The target was SdhE, an FAD assembly factor, from Sulfuricella.

Target sequence: MISEEENSVGDLTPCPSPLTHHSRIRWDCRRGMLELDIVLARFMEQNFERLTQQEVEAFKELLAYSDPDLWGLLQSTDTGVDDNVRKVLLLLRQY

Starting binder sequence: SERERLANYFIETAQYGFDELEEPEAAMFYLERAKEVSGFSLEEIKRLMRERVERLRREGASERSIRRMEALLENFGKGHSYENLRKVLAQ

Structure prediction before any mutation:
């Protein structure tokens, strides 16, 4: 059975606007470390709007980490992490 | 420039926090971050904040939102700014 097409009509199903959603996530990116604030700001400006929904959820999981734990993840090699988390970590590490 | 983009990122975040969330202390934190990450002077950050006010006017933002952004501009860099900002929120 073929499921209903998601893009059938010209208007999309209402979602929180990208600006409102983006601004709320920017607010939730506040850290106690300046270095993390810079990394997160660059990521939000350069990558956030191109993330899939699964990647957005992975990013939100990373925001639940403490500053030392998140910093440690950014400095380490990825092992045992979900593909979406791995992709987000790679984007966060860009220079 | 990237410095200007980073400063504007945090100014926009401060605006959201003050206008939408009514959190003046955290909003001022973000304005300080704008200054810190950019390396811009207080005067340069205030210039960017004035440009934000002008953009809000051009875009037809509510008078409430414009007044709130103006209050952030007026009080950034001053002592006792939280009391003044809370008064604006009570209006």
């Amino acid at each position: 059975m073929i499921s209903e097409e998601e893009n059938s009509v010209g208007d999309l199903t209402p979602c929180p606007s990208p600006l409102t959603h983006h601004s709320r996530i920017r607010w939730d990116c506040r850290r106690g470390m300046l270095e993390l604030d810079i990394v997160l700001a660059r990521f939000m400006e350069q990558n956030f709007e191109r993330l899939t929904q699964q990647e957005v959820e992975a990013f939100k999981e990373l925001l639940a980490y403490s500053d030392p734990d998140l910093w440690g993840l950014l400095q380490s090699t990825d092992t045992g992490v979900d593909d979406n988390v791995r992709k987000v970590l790679l984007l966060l590490r860009q220079y | 420039s990237e410095r200007e983009r980073l400063a504007n990122y945090f100014i926009e975040t401060a605006q959201y926090g003050f206008d939408e969330l009514e959190e003046p202390e955290a909003a001022m934190f973000y304005l300080e971050r704008a200054k810190e990450v950019s390396g811009f002077s207080l005067e340069e950050i205030k210039r960017l904040m004035r440009e934000r006010v002008e953009r809000l006017r051009r875009e037809g933002a509510s008078e409430r939102s414009i007044r709130r952004m103006e209050a952030l501009l007026e009080n950034f860099g001053k002592g006792h700014s939280y009391e003044n900002l809370r008064k604006v929120l009570a209006q």

Every structure and every outcome below was computed by a model rather than measured at the bench, so each is a prediction.

The first mutation, made on the starting design, was R33L, in helix 2 of the binder. With R33L, the binder's predicted hold on the target loosened greatly, and the starting design remained the current lead. R33 had packed on the target's L34 and D37 and formed a salt bridge with D37. The model gave no trustworthy pose for the leucine design, so its new contacts cannot be read. Leucine carries no charge, so loss of the salt bridge probably contributed.

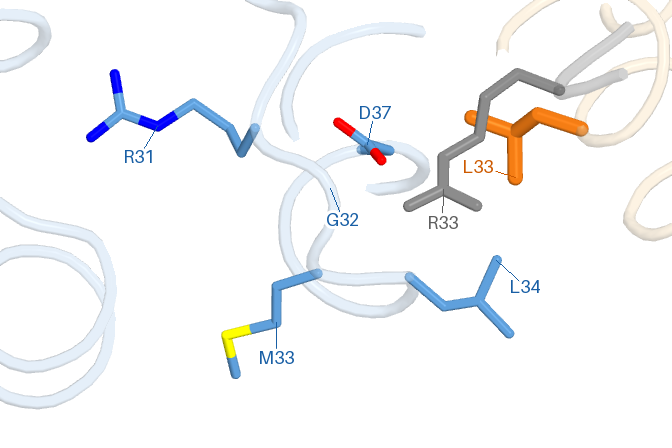
Close-up of R33L with target residues R31, G32, M33, L34 and D37; the old side chain is gray, the new one orange and the target's residues blue. Dashes in these pictures mark polar contacts in a single prediction; some don't hold up in repeat predictions, and the text doesn't count them.

The next design carried R5K, in helix 1 of the binder. The predicted consequence for complex formation with the target was no real difference, and the current lead stayed as it was. R5 had only grazed the target's E45 and Q46, and K5 made no steady contact at all. One positively charged side chain had replaced another at a place where neither was firmly engaged, which may be why so little changed.

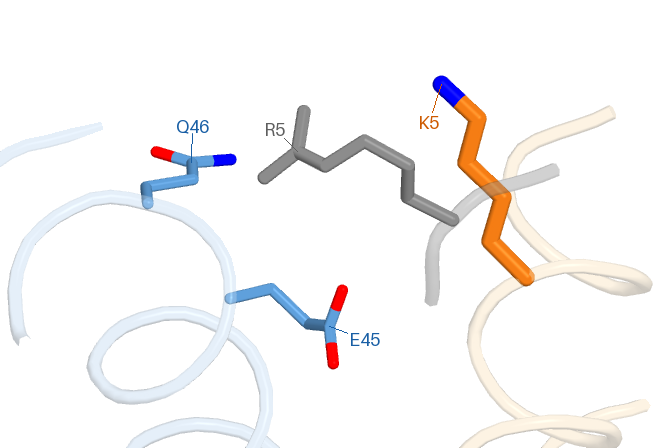
Close-up of R5K with target residues E45 and Q46.

Next came V37A, in helix 2 of the binder. According to the structural model, V37A increased binding to the target, and the mutation was carried forward in a new current lead. V37 had packed on the target's I38, and A37 still did. The contacts therefore do not explain the gain. Alanine is smaller than valine, so a slightly easier fit against I38 is a reasonable inference, but no more than that.

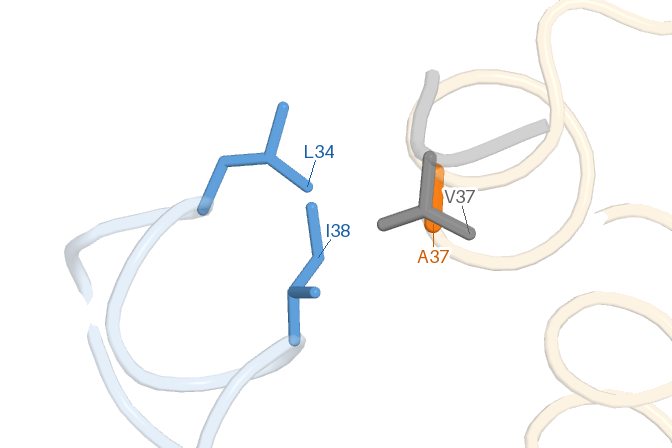
Close-up of V37A with target residues L34 and I38.

On that lead, L6F was tried in helix 1 of the binder. With L6F, the predicted hold on the target loosened, and L6 was kept. The leucine had made only light contact with the target's A41 and R42, whereas F6 packed on I38, A41 and R42. More contact thus came with a worse prediction. The contacts alone do not say why; the larger phenylalanine may have been hard to accommodate.

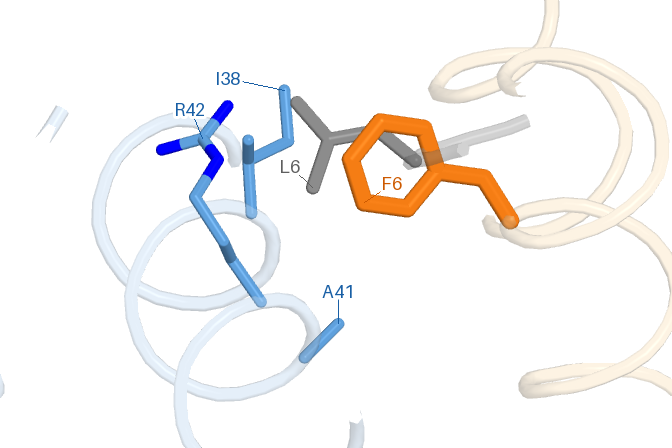
Close-up of L6F with target residues I38, A41 and R42.

The following design changed a small residue in helix 2 of the binder: A26I. Its predicted consequence for complex formation was a large loss, and A26 stayed in the current lead. A26 had packed on the target's W27. No reliable pose came back for the isoleucine design, so there are no new contacts to compare. Isoleucine is much bulkier than alanine, and crowding near W27 is the likeliest simple reading.

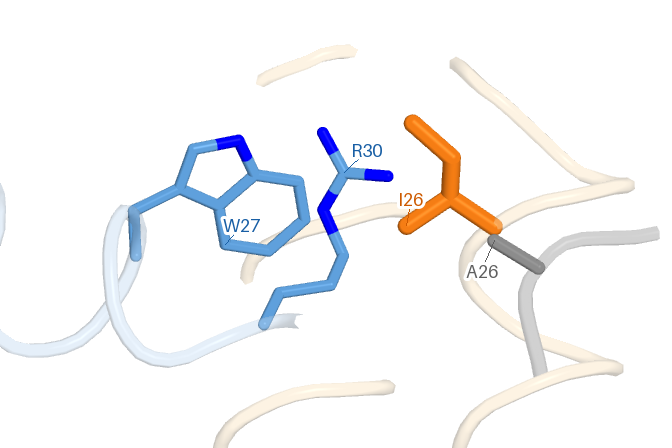
Close-up of A26I with target residues W27 and R30.

Position 33 then came up again, this time as R33K. According to the structural model, R33K decreased binding to the target, though less drastically than R33L had, and the arginine was kept. In the current lead, the R33 side chain hydrogen-bonded to the backbone of the target's G32, packed on L34 and D37, and formed a salt bridge with D37. K33 kept the salt bridge and the packing on D37 but lost the other two contacts. Positive charge alone, it seems, did not replace everything arginine supplied.

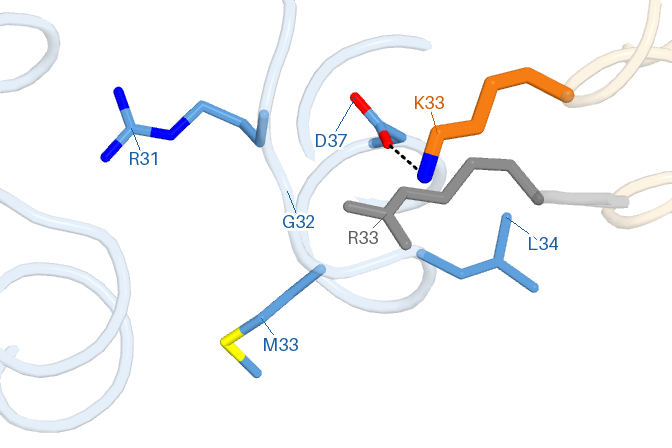
Close-up of R33K with target residues R31, G32, M33, L34 and D37.

The next mutation was E36Y, also in helix 2 of the binder. With E36Y, the predicted hold on the target loosened greatly, and E36 remained. Glutamate is charged at its tip, but the rest of its side chain is hydrocarbon, and E36 had packed on the target's L34. Y36 only skimmed that leucine. The bulky aromatic ring probably fitted poorly here, although one lost contact hardly accounts for so large a drop.

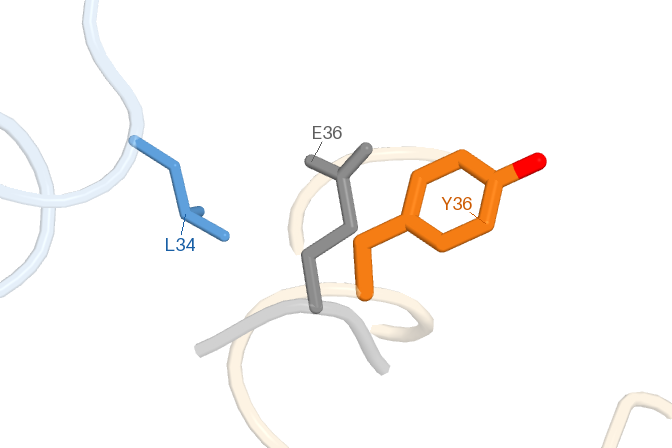
Close-up of E36Y with target residue L34.

Next, Y30F removed a single hydroxyl group from helix 2 of the binder. The predicted consequence for complex formation was a gain, and F30 joined A37 in the new current lead. The Y30 side chain had hydrogen-bonded to the backbone of the target's W27 and R30 while packing on both residues. F30 kept the packing and gave up the hydrogen bonds. Phenylalanine is less polar, so it may pay a smaller price for leaving water, enough to outweigh the lost bonds.

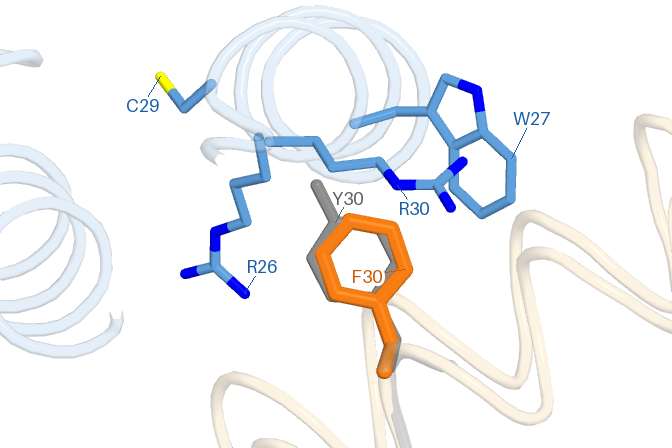
Close-up of Y30F with target residues R26, W27, C29 and R30.

The design after that carried E2R, near the start of helix 1 of the binder. According to the structural model, E2R greatly decreased binding to the target, and E2 was retained. The glutamate had formed a salt bridge with the target's R42. The arginine design gave no dependable pose, so its contacts are unknown. Still, the swap replaced an attractive charge with one that R42 would be expected to repel.

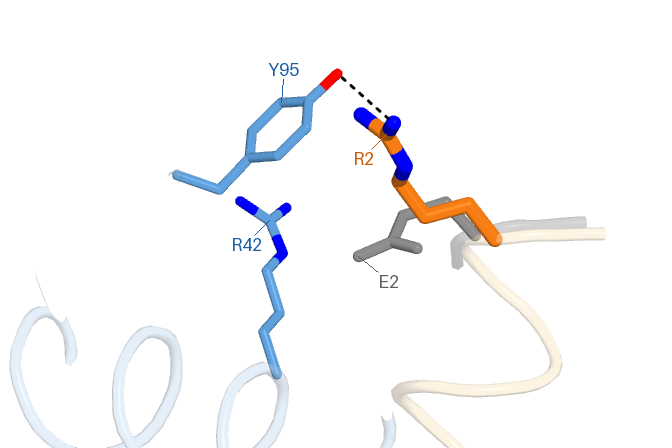
Close-up of E2R with target residues R42 and Y95.

F29R was the next mutation, in helix 2 of the binder. With F29R, the predicted hold on the target loosened, and F29 stayed in the current lead. F29 had packed on the target's R30. The new R29 lost that packing and placed a second positive charge close to R30. Repulsion between like charges is a plausible reason.

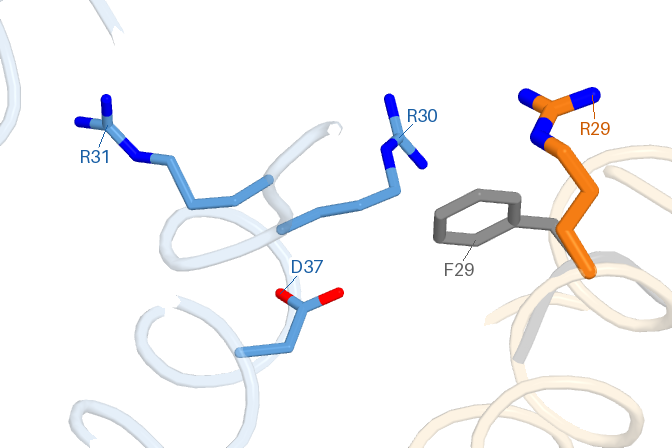
Close-up of F29R with target residues R30, R31 and D37.

Position 5 returned with R5M, again in helix 1 of the binder. The predicted consequence for complex formation was a gain, and M5 was carried forward alongside A37 and F30. R5 had merely grazed the target's E45, while M5 packed on it. Methionine is uncharged and flexible, and its gain probably came from that packing. This also fits the earlier lysine, which found no steady contact and brought no change.

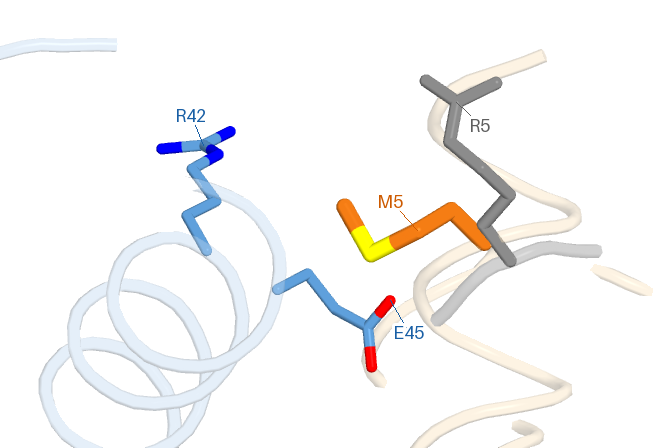
Close-up of R5M with target residues R42 and E45.

The next design revisited position 26 with A26G. According to the structural model, A26G increased binding to the target, and G26 entered the current lead with M5, F30 and A37. A26 had packed on the target's W27, whereas G26 made only faint contact with W27 and R30. The contacts, then, do not explain the gain. Glycine is the smallest residue, so relief of crowding is a fair inference, and it agrees with the poor result for isoleucine.

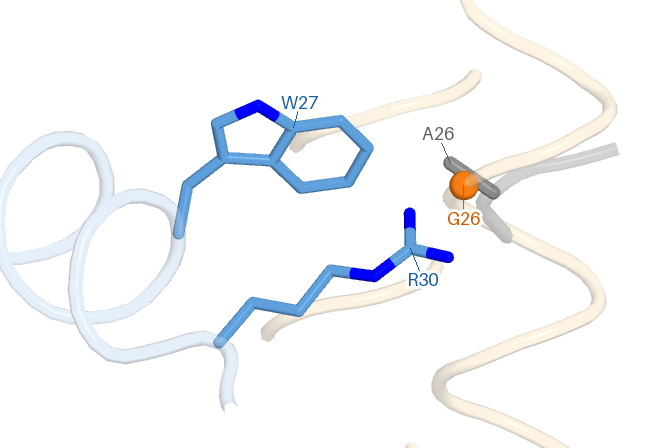
Close-up of A26G with target residues W27 and R30.

F10Q was next, in helix 1 of the binder. With F10Q, the predicted hold on the target loosened greatly, and F10 was kept. The phenylalanine had packed on the target's D37 and A41, and Q10 touched both only lightly. M5 picked up packing on R42, which did not make up the difference. Glutamine is polar and lacks an aromatic ring, so it was probably a weak substitute for the packing that F10 provided.

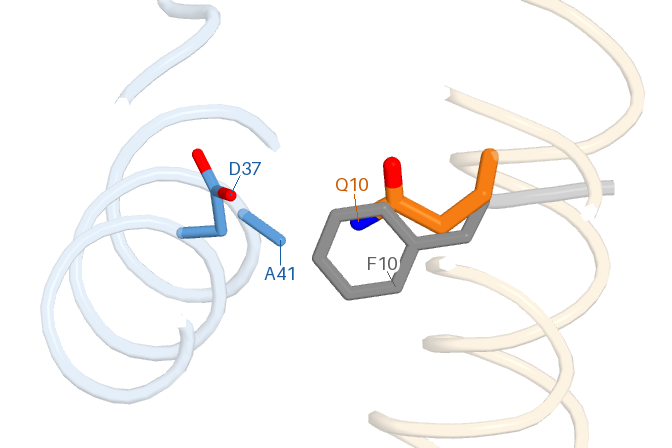
Close-up of F10Q with target residues D37 and A41.

The same position was then tested with a hydrophobic residue: F10V. The predicted consequence for complex formation was again a large loss, and F10 stayed. V10 made no steady contact with the target. Packing also disappeared elsewhere: F29 on R30, F30 on W27 and A37 on I38. Valine is hydrophobic but much smaller than phenylalanine, which suggests that hydrophobicity without size was not enough.

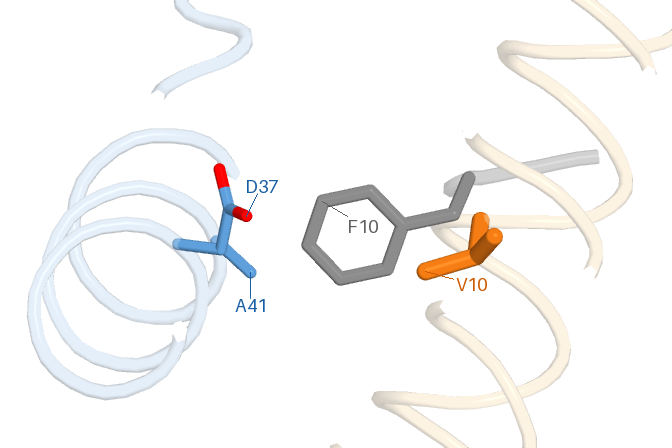
Close-up of F10V with target residues D37 and A41.

The next mutation was G26N, in helix 2 of the current lead. According to the structural model, G26N decreased binding to the target, and G26 was retained. On contacts alone this looks odd. G26 had only brushed W27 and R30, while N26 packed on W27 and hydrogen-bonded to R30, and R33 gained a hydrogen bond to the backbone of G32. The contacts do not explain the loss, but asparagine's extra bulk is consistent with the other results at this position.

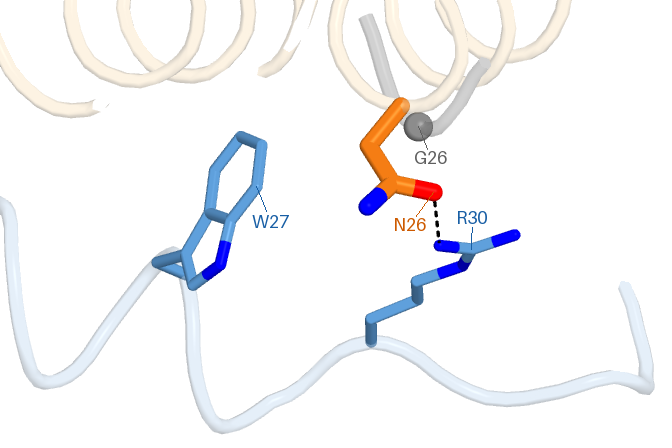
Close-up of G26N with target residues W27 and R30.

Position 33 was tried once more, with R33Y. With R33Y, the predicted hold on the target loosened greatly, and the arginine was kept. The R33 side chain had hydrogen-bonded to the backbone of the target's R31, packed on L34 and D37, and formed a salt bridge with D37. Y33 packed on G32, L34 and D37 and hydrogen-bonded to D37, but E36 lost its packing on L34. Tyrosine lacks arginine's positive charge, and its hydrogen bond to D37 apparently did not compensate.

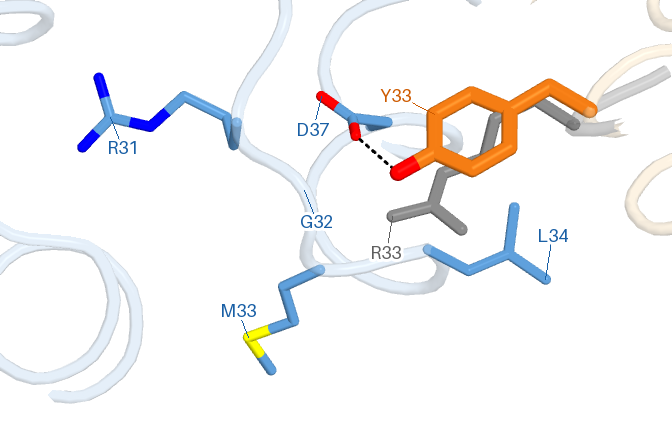
Close-up of R33Y with target residues R31, G32, M33, L34 and D37.

F29R was then repeated, now on a lead that also carried M5 and G26. The predicted consequence for complex formation was a loss, as before, and F29 stayed. Packing on the target's R30 again gave way to a like charge close to it. The two added mutations had not altered the verdict, which is consistent with repulsion at R30.

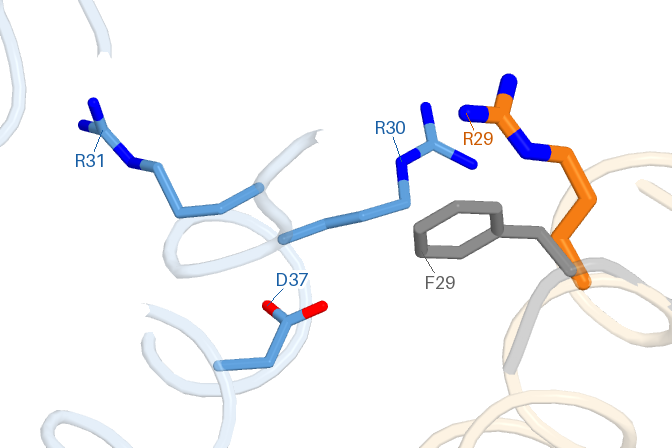
Close-up of F29R with target residues R30, R31 and D37.

That was the last design. The overall best was therefore the lead carrying R5M, A26G, Y30F and V37A, and its predicted binding was far better than that of the starting design.

Final binder sequence: SEREMLANYFIETAQYGFDELEEPEGAMFFLERAKEASGFSLEEIKRLMRERVERLRREGASERSIRRMEALLENFGKGHSYENLRKVLAQ

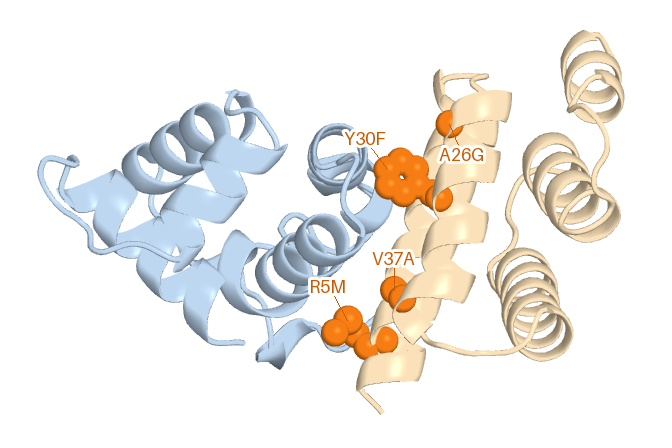
The whole final complex, with the target in pale blue, the binder in pale orange and the side chains that differ from the start as orange spheres.

What did this target want from a binder, as far as the predictions go? They favored an arginine at position 33, where charge, packing and hydrogen bonding meet around D37, L34 and the nearby loop; lysine, leucine and tyrosine all fell short. They favored a large aromatic at position 10 against D37 and A41, since neither glutamine nor valine could stand in for it. They also favored a negative charge at position 2, facing R42.

Around W27 and R30, the predictions favored phenylalanine at 30 and at 29, and very little bulk at 26. An added positive charge beside R30 is best avoided. At the edges, methionine at 5 suited E45 better than arginine or lysine, alanine at 37 suited I38 better than valine, and leucine at 6 and glutamate at 36 were better left alone than made aromatic.

Y9, E12, T13, Y16, L21 and E23 also touched the target in the final model, with Y16 and T13 packing on W27 and E12 forming a salt bridge with R26. None of them was varied, so their importance is only suggested by their contacts.

The broader lesson is not to count contacts and stop there. L6F and G26N added contacts and were predicted to bind less well, while Y30F and A26G gave some up and were predicted to bind better. Fit, charge and the cost of burying polar groups may all matter, and only an experiment could show whether any of these designs truly binds.